User: The target is a GRAM domain-containing protein from Jeotgalicoccus.

Target sequence: MRLNQGDIVRAGHAHMRRPMRGVEGPLYLTETALFHEGAVGPYIESVETIIDLKDIKEIKTKKSMGVIPDVIKIIMQNNDVFKFSVFKREDWIKAINQKREALSTPAEE

Starting binder: EISEEEYRRGREEVIRIARRVEREGSSEALRRRMEGLDDDAAFDRYALLIRRIIAGADEETADMLEDLLAAVYILREWRRANQ

The predicted pose of the binder on its target:
Amino acid sequence: MRLNQGDIVRAGHAHMRRPMRGVEGPLYLTETALFHEGAVGPYIESVETIIDLKDIKEIKTKKSMGVIPDVIKIIMQNNDVFKFSVFKREDWIKAINQKREALSTPAEE
Amino acid sequence: EISEEEYRRGREEVIRIARRVEREGSSEALRRRMEGLDDDAAFDRYALLIRRIIAGADEETADMLEDLLAAVYILREWRRANQ
């Protein structure tokens, strides 16, 4: 999925953890999704990850190396897990949860 | 662009720093090493070195160094925000 600039609520660099290797690149929050475009290295094609906010079950935290309060752990309804290291993770969590709540509230006409 | 000898010395230093961060419960050792990275090119080379070490490491060391690599990016973002 490609993002328009007007759809993005928040953006920043994120390291996404994977079983074999992590990928680095921008993480975007929209009204409905998180989108990460990460790469293993500077000349390798991006690995795209899309997380629909309505499919998130809970968000937990973890410290990198036990010391850096950077990791958000996103647990999906199907129990898939995505881990992102982000700068100012509490701001990210607040923004994500605000959009999740907006999606859970029926729209008023 | 990194010689084999520079890679071997860099690998030992990176692992030493990662273990020190864990032992001390503080990112200070990494932060001090990163003070010598004066521009984006120097940063990119350091990140590339860590990625090369991860590629050749056993699972336990690779997991530790993935954490270190994430911390390297976080500390760069912190530095950019405080300039």

All structures and binding outcomes here are computed predictions, not measurements.

True or false: the D67N/Y73L variant is predicted to bind less tightly than the template, meaning the best design so far.

Expert: True, far less tightly. In helix 4, binder D67 forms a salt bridge with target R17 and a hydrogen bond to the M65 backbone, while Y73 lies against target H13 and E24. The swaps remove a charge and an aromatic ring, and the variant cannot be placed reliably. Either could be responsible.

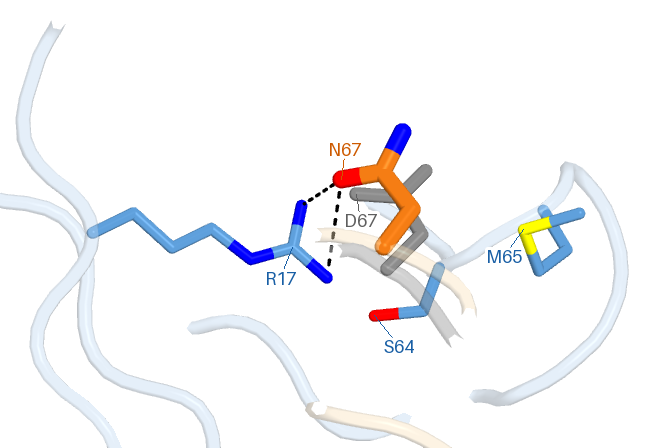
D67N near target R17, S64 and M65, with the old side chain gray, the new one orange and target residues blue. Only one of the repeated predictions is pictured each time, with dashes for its possible hydrogen bonds; a bond that most other predictions lack is treated as absent in the text.

User: Claim: E22V/A47V makes a better binder than the template. Agree or disagree?

Expert: Agree, it is predicted to bind better and becomes the template. Binder position 22, in helix 1, touches target M65 before and after, and valine may suit that greasy side chain better than glutamate. Position 47 has no lasting target contact, while binder E66 gains one with target R21. Neither swap can be credited alone.

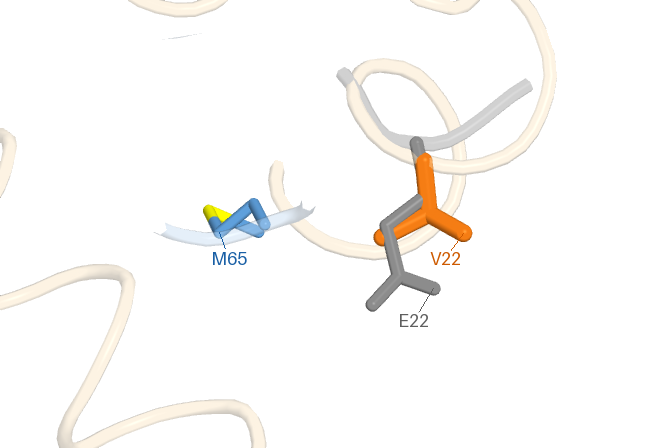
E22V beside target M65.

User: If we introduce Y73E, should we expect an improvement?

Expert: No, expect a steep decline in binding. The binder's tyrosine rests against target H13 and E24; with glutamate, no dependable complex emerges. Losing the broad ring and bringing a negative charge toward E24 probably both hurt.

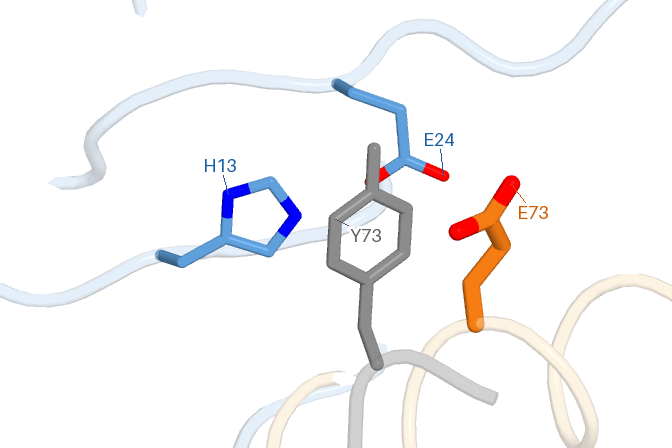
Y73E with target H13 and E24.

User: True or false: L68A/A71L weakens predicted binding relative to the template.

Expert: True, it binds less tightly in the model. Binder L68 leans on target M65, which alanine hardly reaches. Position 71 meets target I68 as either residue, and binder E66 loses a contact with target R21. Reduced cover for M65 is a plausible cause, though the swaps are not separated.

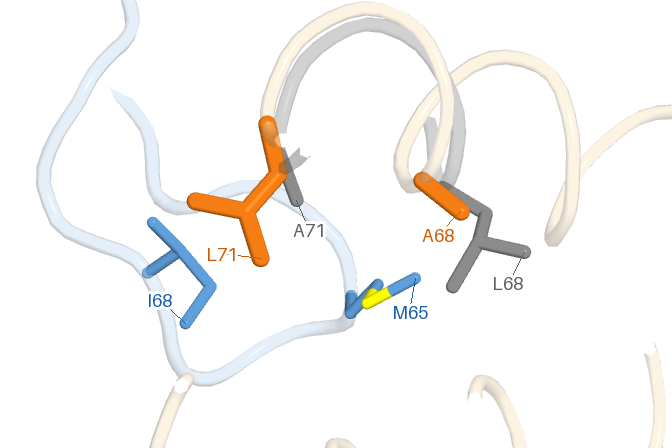
L68A and A71L with target M65 and I68.

User: Claim: L68F improves on the template. Agree or disagree?

Expert: Agree, predicted binding is stronger, and F68 is carried forward. Like leucine, phenylalanine sits against target M65, and aromatic rings often pair well with methionine. That may outweigh the packing lost between binder E66 and target R21, and between binder D67 and M65.

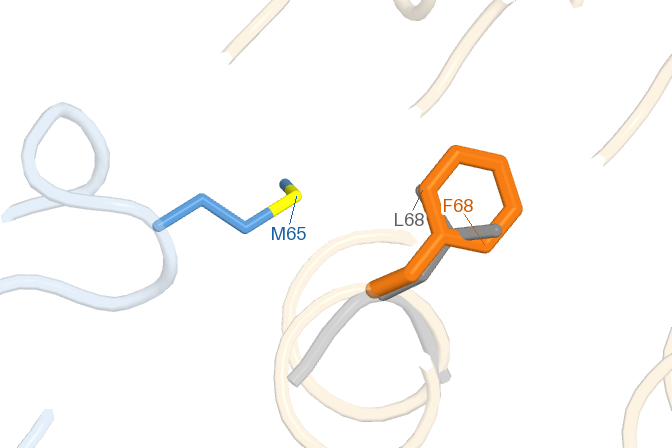
L68F beside target M65.

User: Should we expect R51L/Y73R to improve the binder?

Expert: No, expect much weaker binding. Binder R51, in helix 3, forms a salt bridge with target E24 but sits near the like-charged target R21. Leucine only grazes R21 and the V40 to P42 loop. Binder R73 now bridges to E24, but the tyrosine's packing with H13 and E24 is gone. The new ion pair apparently cannot cover the losses.

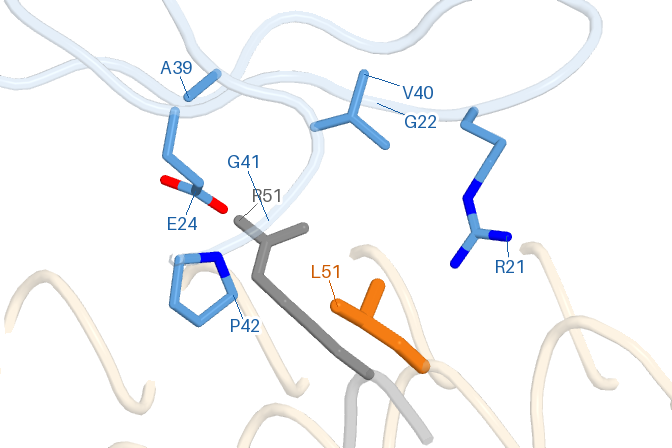
R51L among target R21, E24, V40, G41 and P42.

User: True or false: E66H/D67T is predicted to bind less tightly than the template.

Expert: True, by a wide margin. Binder E66 hydrogen-bonds to target H15 and the G22 backbone and pairs with R21, while binder D67 pairs with target R17. The variant has no convincing placement, probably because it strips away both negative charges facing these arginines.

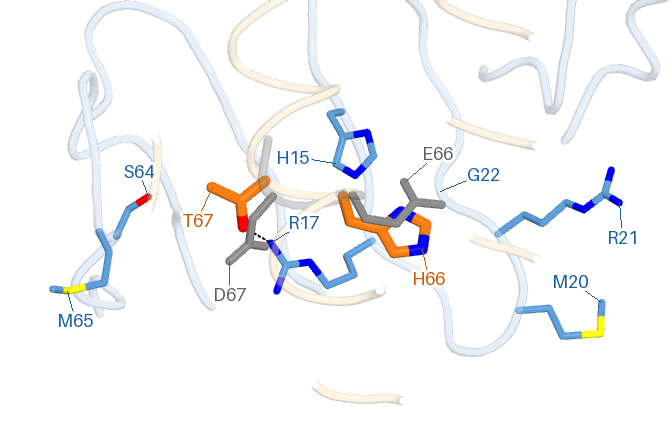
E66H and D67T near target H15, R17, R21, G22 and M65.

User: Claim: V21W/E66S is a better binder than the template. Agree or disagree?

Expert: Disagree; it is predicted to bind far worse, and its position on the target is uncertain. Tryptophan may crowd the spot where binder V21 meets target M65. Serine lacks the charge and reach that let binder E66 link target H15, R21 and G22. Either change might be enough.

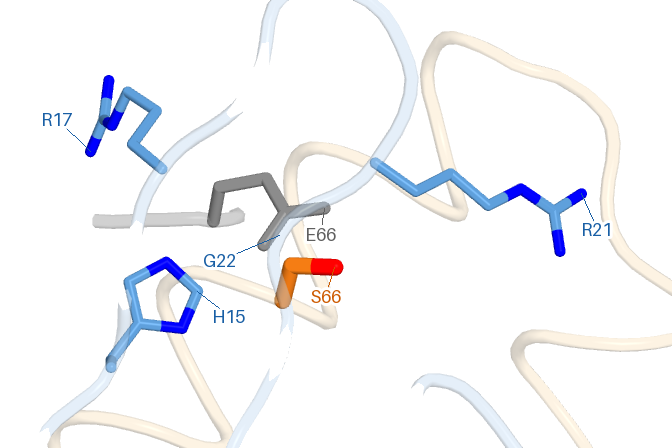
E66S with target H15, R17, R21 and G22.

User: If we introduce R20E, should we expect an improvement?

Expert: No, expect no meaningful change, so the template stays. Binder position 20, in helix 1, makes no consistent target contact with either charge, which probably explains the indifference.

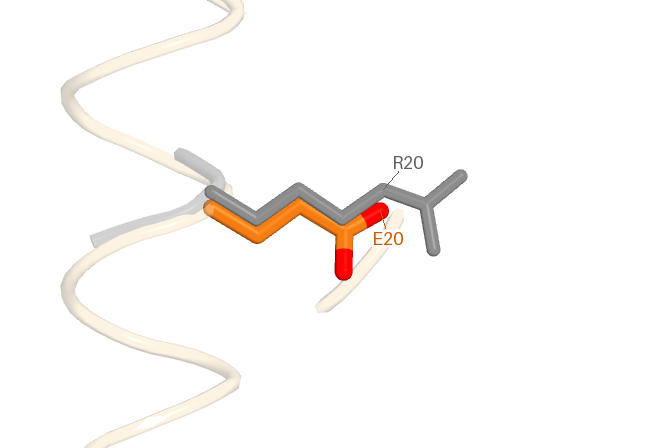
R20E, with no target residue close enough to draw.

User: True or false: S27L/R51H lowers predicted affinity relative to the template.

Expert: True, it is predicted to bind less tightly. In helix 2, binder L27 settles against target I68, which serine only brushed. Binder H51 trades arginine's salt bridge for hydrogen bonds to target R21 and E24, and touches V40 and G41. Despite these and other gains, binder D67 loses its hydrogen bond to the target M65 backbone. That may matter, but the contacts give no clear explanation.

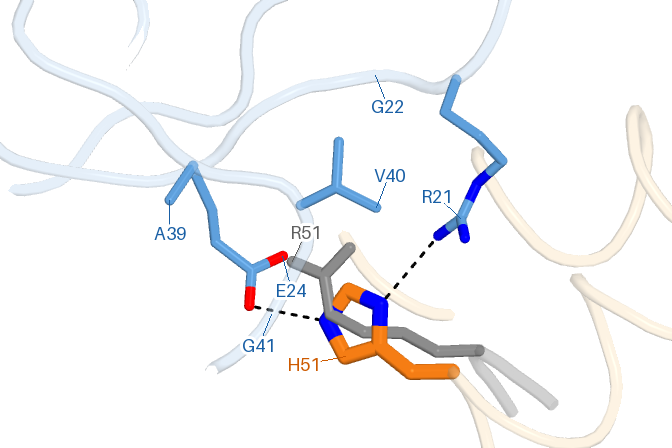
R51H near target R21, E24, V40 and G41.

User: Claim: V21L/E66D binds better than the template. Agree or disagree?

Expert: Disagree; modelled binding is much worse. Binder L21 reaches beyond target M65 to V67 and I68. Binder D66 keeps the hydrogen bonds to target H15 and G22 but loses the R17 contact and the R21 salt bridge. The bridges from binder R51 to target E24 and binder D63 to target R17 also disappear. Aspartate may be too short, though L21 could contribute.

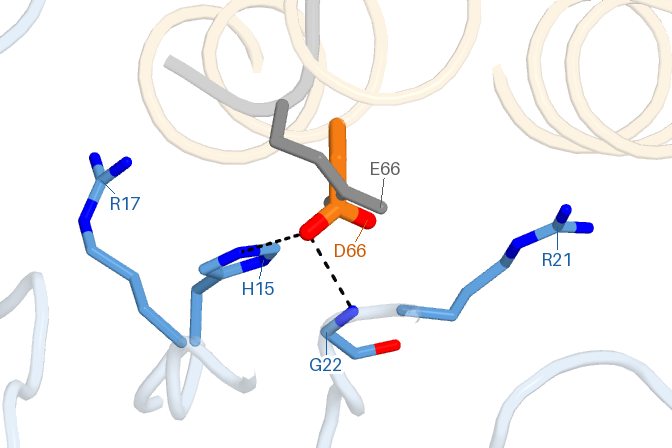
E66D with target H15, R17, R21 and G22.

User: Should we expect the binder to improve with E24D?

Expert: No, expect about the same binding, and the swap is not kept. The binder's own E24, in helix 1, has no persistent target contact, and neither does aspartate there.

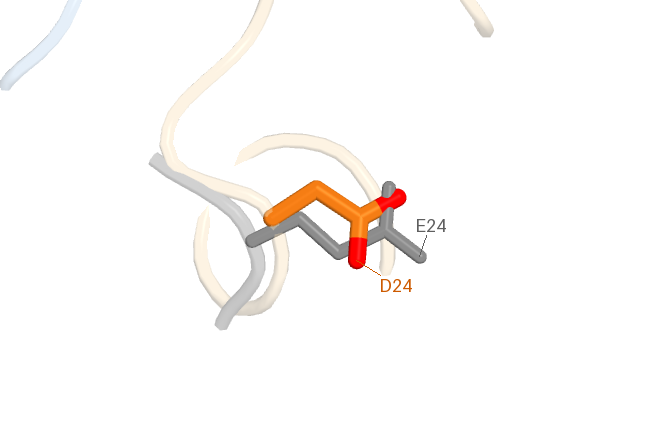
Binder E24D, with no target residue close enough to draw.

User: True or false: D67Y/L75A is predicted to bind less tightly than the template.

Expert: True, and the drop is large, with no trustworthy bound arrangement. Tyrosine cannot reproduce binder D67's salt bridge to target R17 and may be too bulky beside S64 and M65. Alanine also removes most of the side chain that binder L75 lays against target I68.

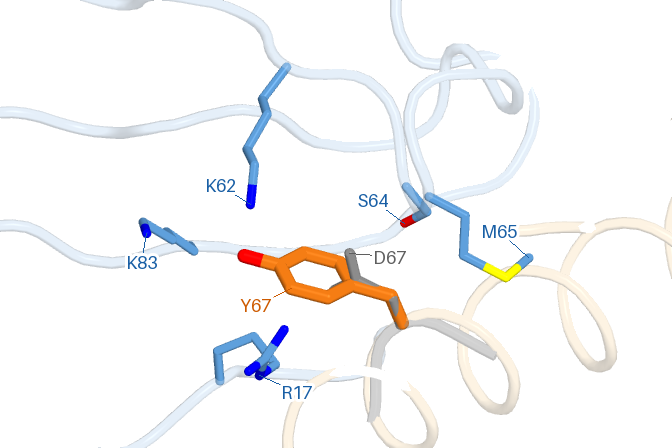
D67Y, with the variant laid onto the earlier design's pose, near target R17, S64 and M65.

User: Claim: R51Q/E59P is a better binder than the template. Agree or disagree?

Expert: Agree, it is predicted to bind better and becomes the template. Binder Q51 gives up the salt bridge to target E24, but hydrogen-bonds to R21 and rests against V40. Replacing repulsion from R21 with hydrogen bonding is a plausible benefit. Binder position 59 has no regular target contact either way, but proline could stabilize the start of helix 4, so the credit is unresolved.

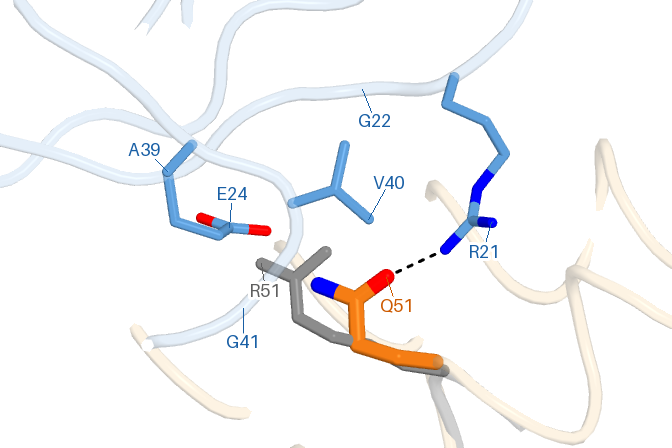
R51Q near target R21, E24 and V40.

User: If we introduce Y73L/W78F, should we expect an improvement?

Expert: No, expect a decline in binding. Binder L73 still touches target E24 but loses H13, and binder F78 meets target F87 as tryptophan did. Contacts from binder S27 to target I68 and binder L69 to target E24 also go. The smaller side chains probably cover this surface less well.

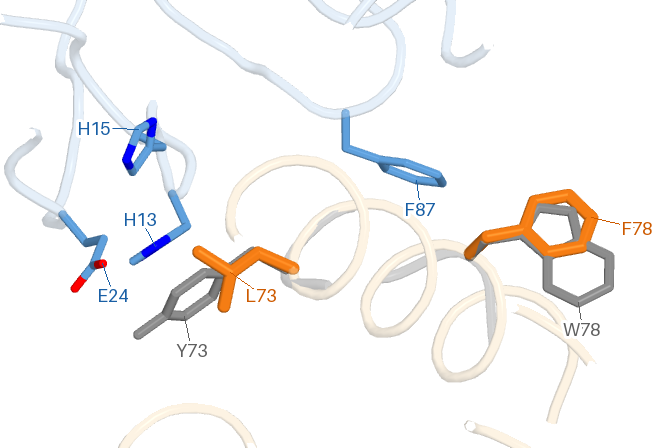
Y73L and W78F with target H13, E24 and F87.

User: True or false: L48V weakens predicted binding relative to the template.

Expert: False; predicted binding is roughly equal, and L48 stays. Both residues touch target P42 from helix 3, so a smaller hydrophobic side chain seems sufficient.

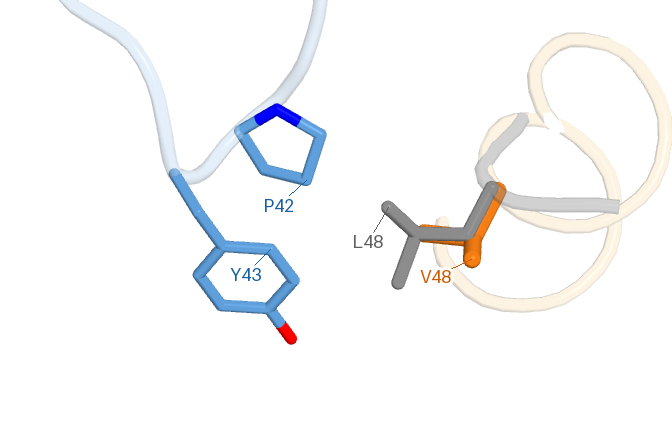
L48V beside target P42 and Y43.

User: Claim: Y73E/E77D improves on the template. Agree or disagree?

Expert: Disagree; it is predicted to bind far worse, and it docks differently. Binder E73 leaves tyrosine's place by target H13 and E24 to engage H15, R21 and G22, the partners of binder E66 in the template. Binder position 77 moves from target F87 to the like-charged E24. The new acid may be drawing the helix out of register.

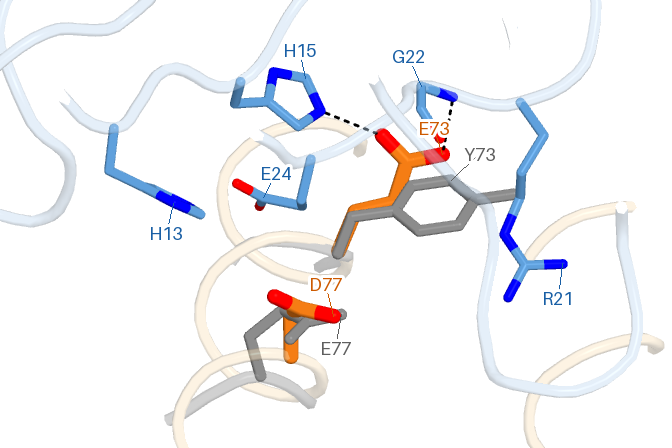
Y73E and E77D, with the old binder laid onto the new pose, near target H15, R21, G22 and E24.

User: Should we expect E66D/A71L to improve the binder?

Expert: No, expect a large decline in binding. Binder D66 again holds target H15 and G22 but loses R17 and R21. Binder L71 adds target M65 to its I68 contact, while binder V21, S27 and D67 lose packing with target M65, I68 and S64, respectively. Both E66D variants lose the R21 bridge, suggesting that length matters, though a bulkier residue 71 may also disturb the fit.

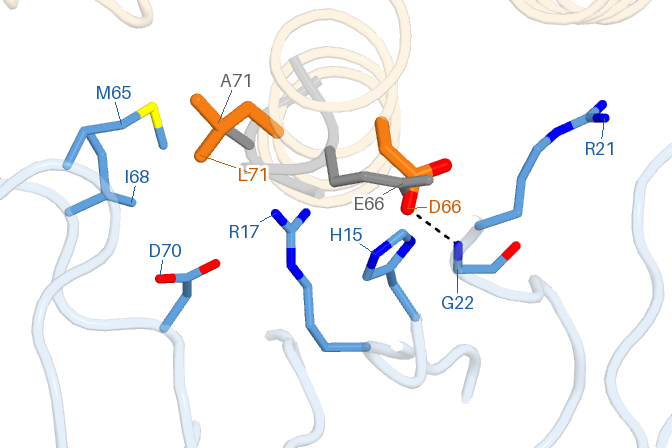
E66D and A71L near target H15, R17, R21, G22, M65 and I68.

User: Which design is best overall?

Expert: The one carrying E22V/A47V/R51Q/E59P/L68F. It is predicted to bind far better than the start, with a confidently modelled interface.

Final sequence: EISEEEYRRGREEVIRIARRVVREGSSEALRRRMEGLDDDAAFDRYVLLIQRIIAGADPETADMLEDFLAAVYILREWRRANQ

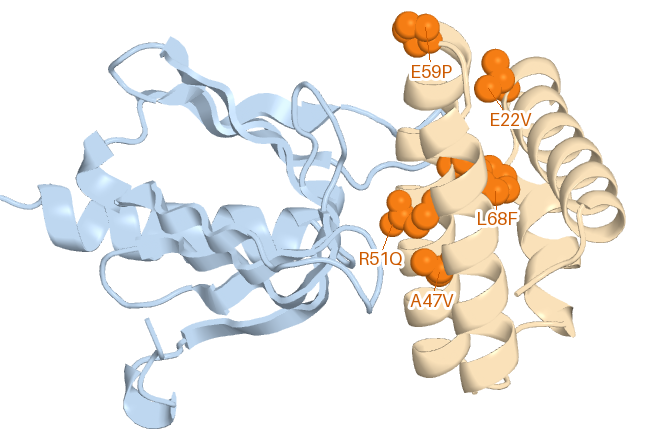
The final complex, with the target pale blue, the binder pale orange and side chains that differ from the start as orange spheres.

User: What does this target want from a binder?

Expert: The predictions favor an interface carried by helix 4, with acids facing the target's arginines. Binder E66 reaches target R21, H15 and G22, while binder D63 and D67 pair with target R17. Every variant altering 66 or 67 fares much worse, though each has a second swap.

They also favor hydrophobic cover for target M65, from binder V21, V22 and especially F68, whose benefit is seen on its own. Binder A71 and I74 meet target I68, and binder I74, E77, W78 and A81 lie against target F87. Tyrosine is preferred at binder 73, against target H13 and E24. At binder 51, the best design has a neutral glutamine that hydrogen-bonds to target R21.

The predictions argue against an acid at binder 73 and, less directly, against shortening E66, removing D67's charge or shrinking residue 68. Variants with larger side chains at binder 21, 27 or 71 all lose ground, each alongside another swap, so added contact alone is a poor guide. The swaps tried at binder 20, 24 and 48 make little predicted difference.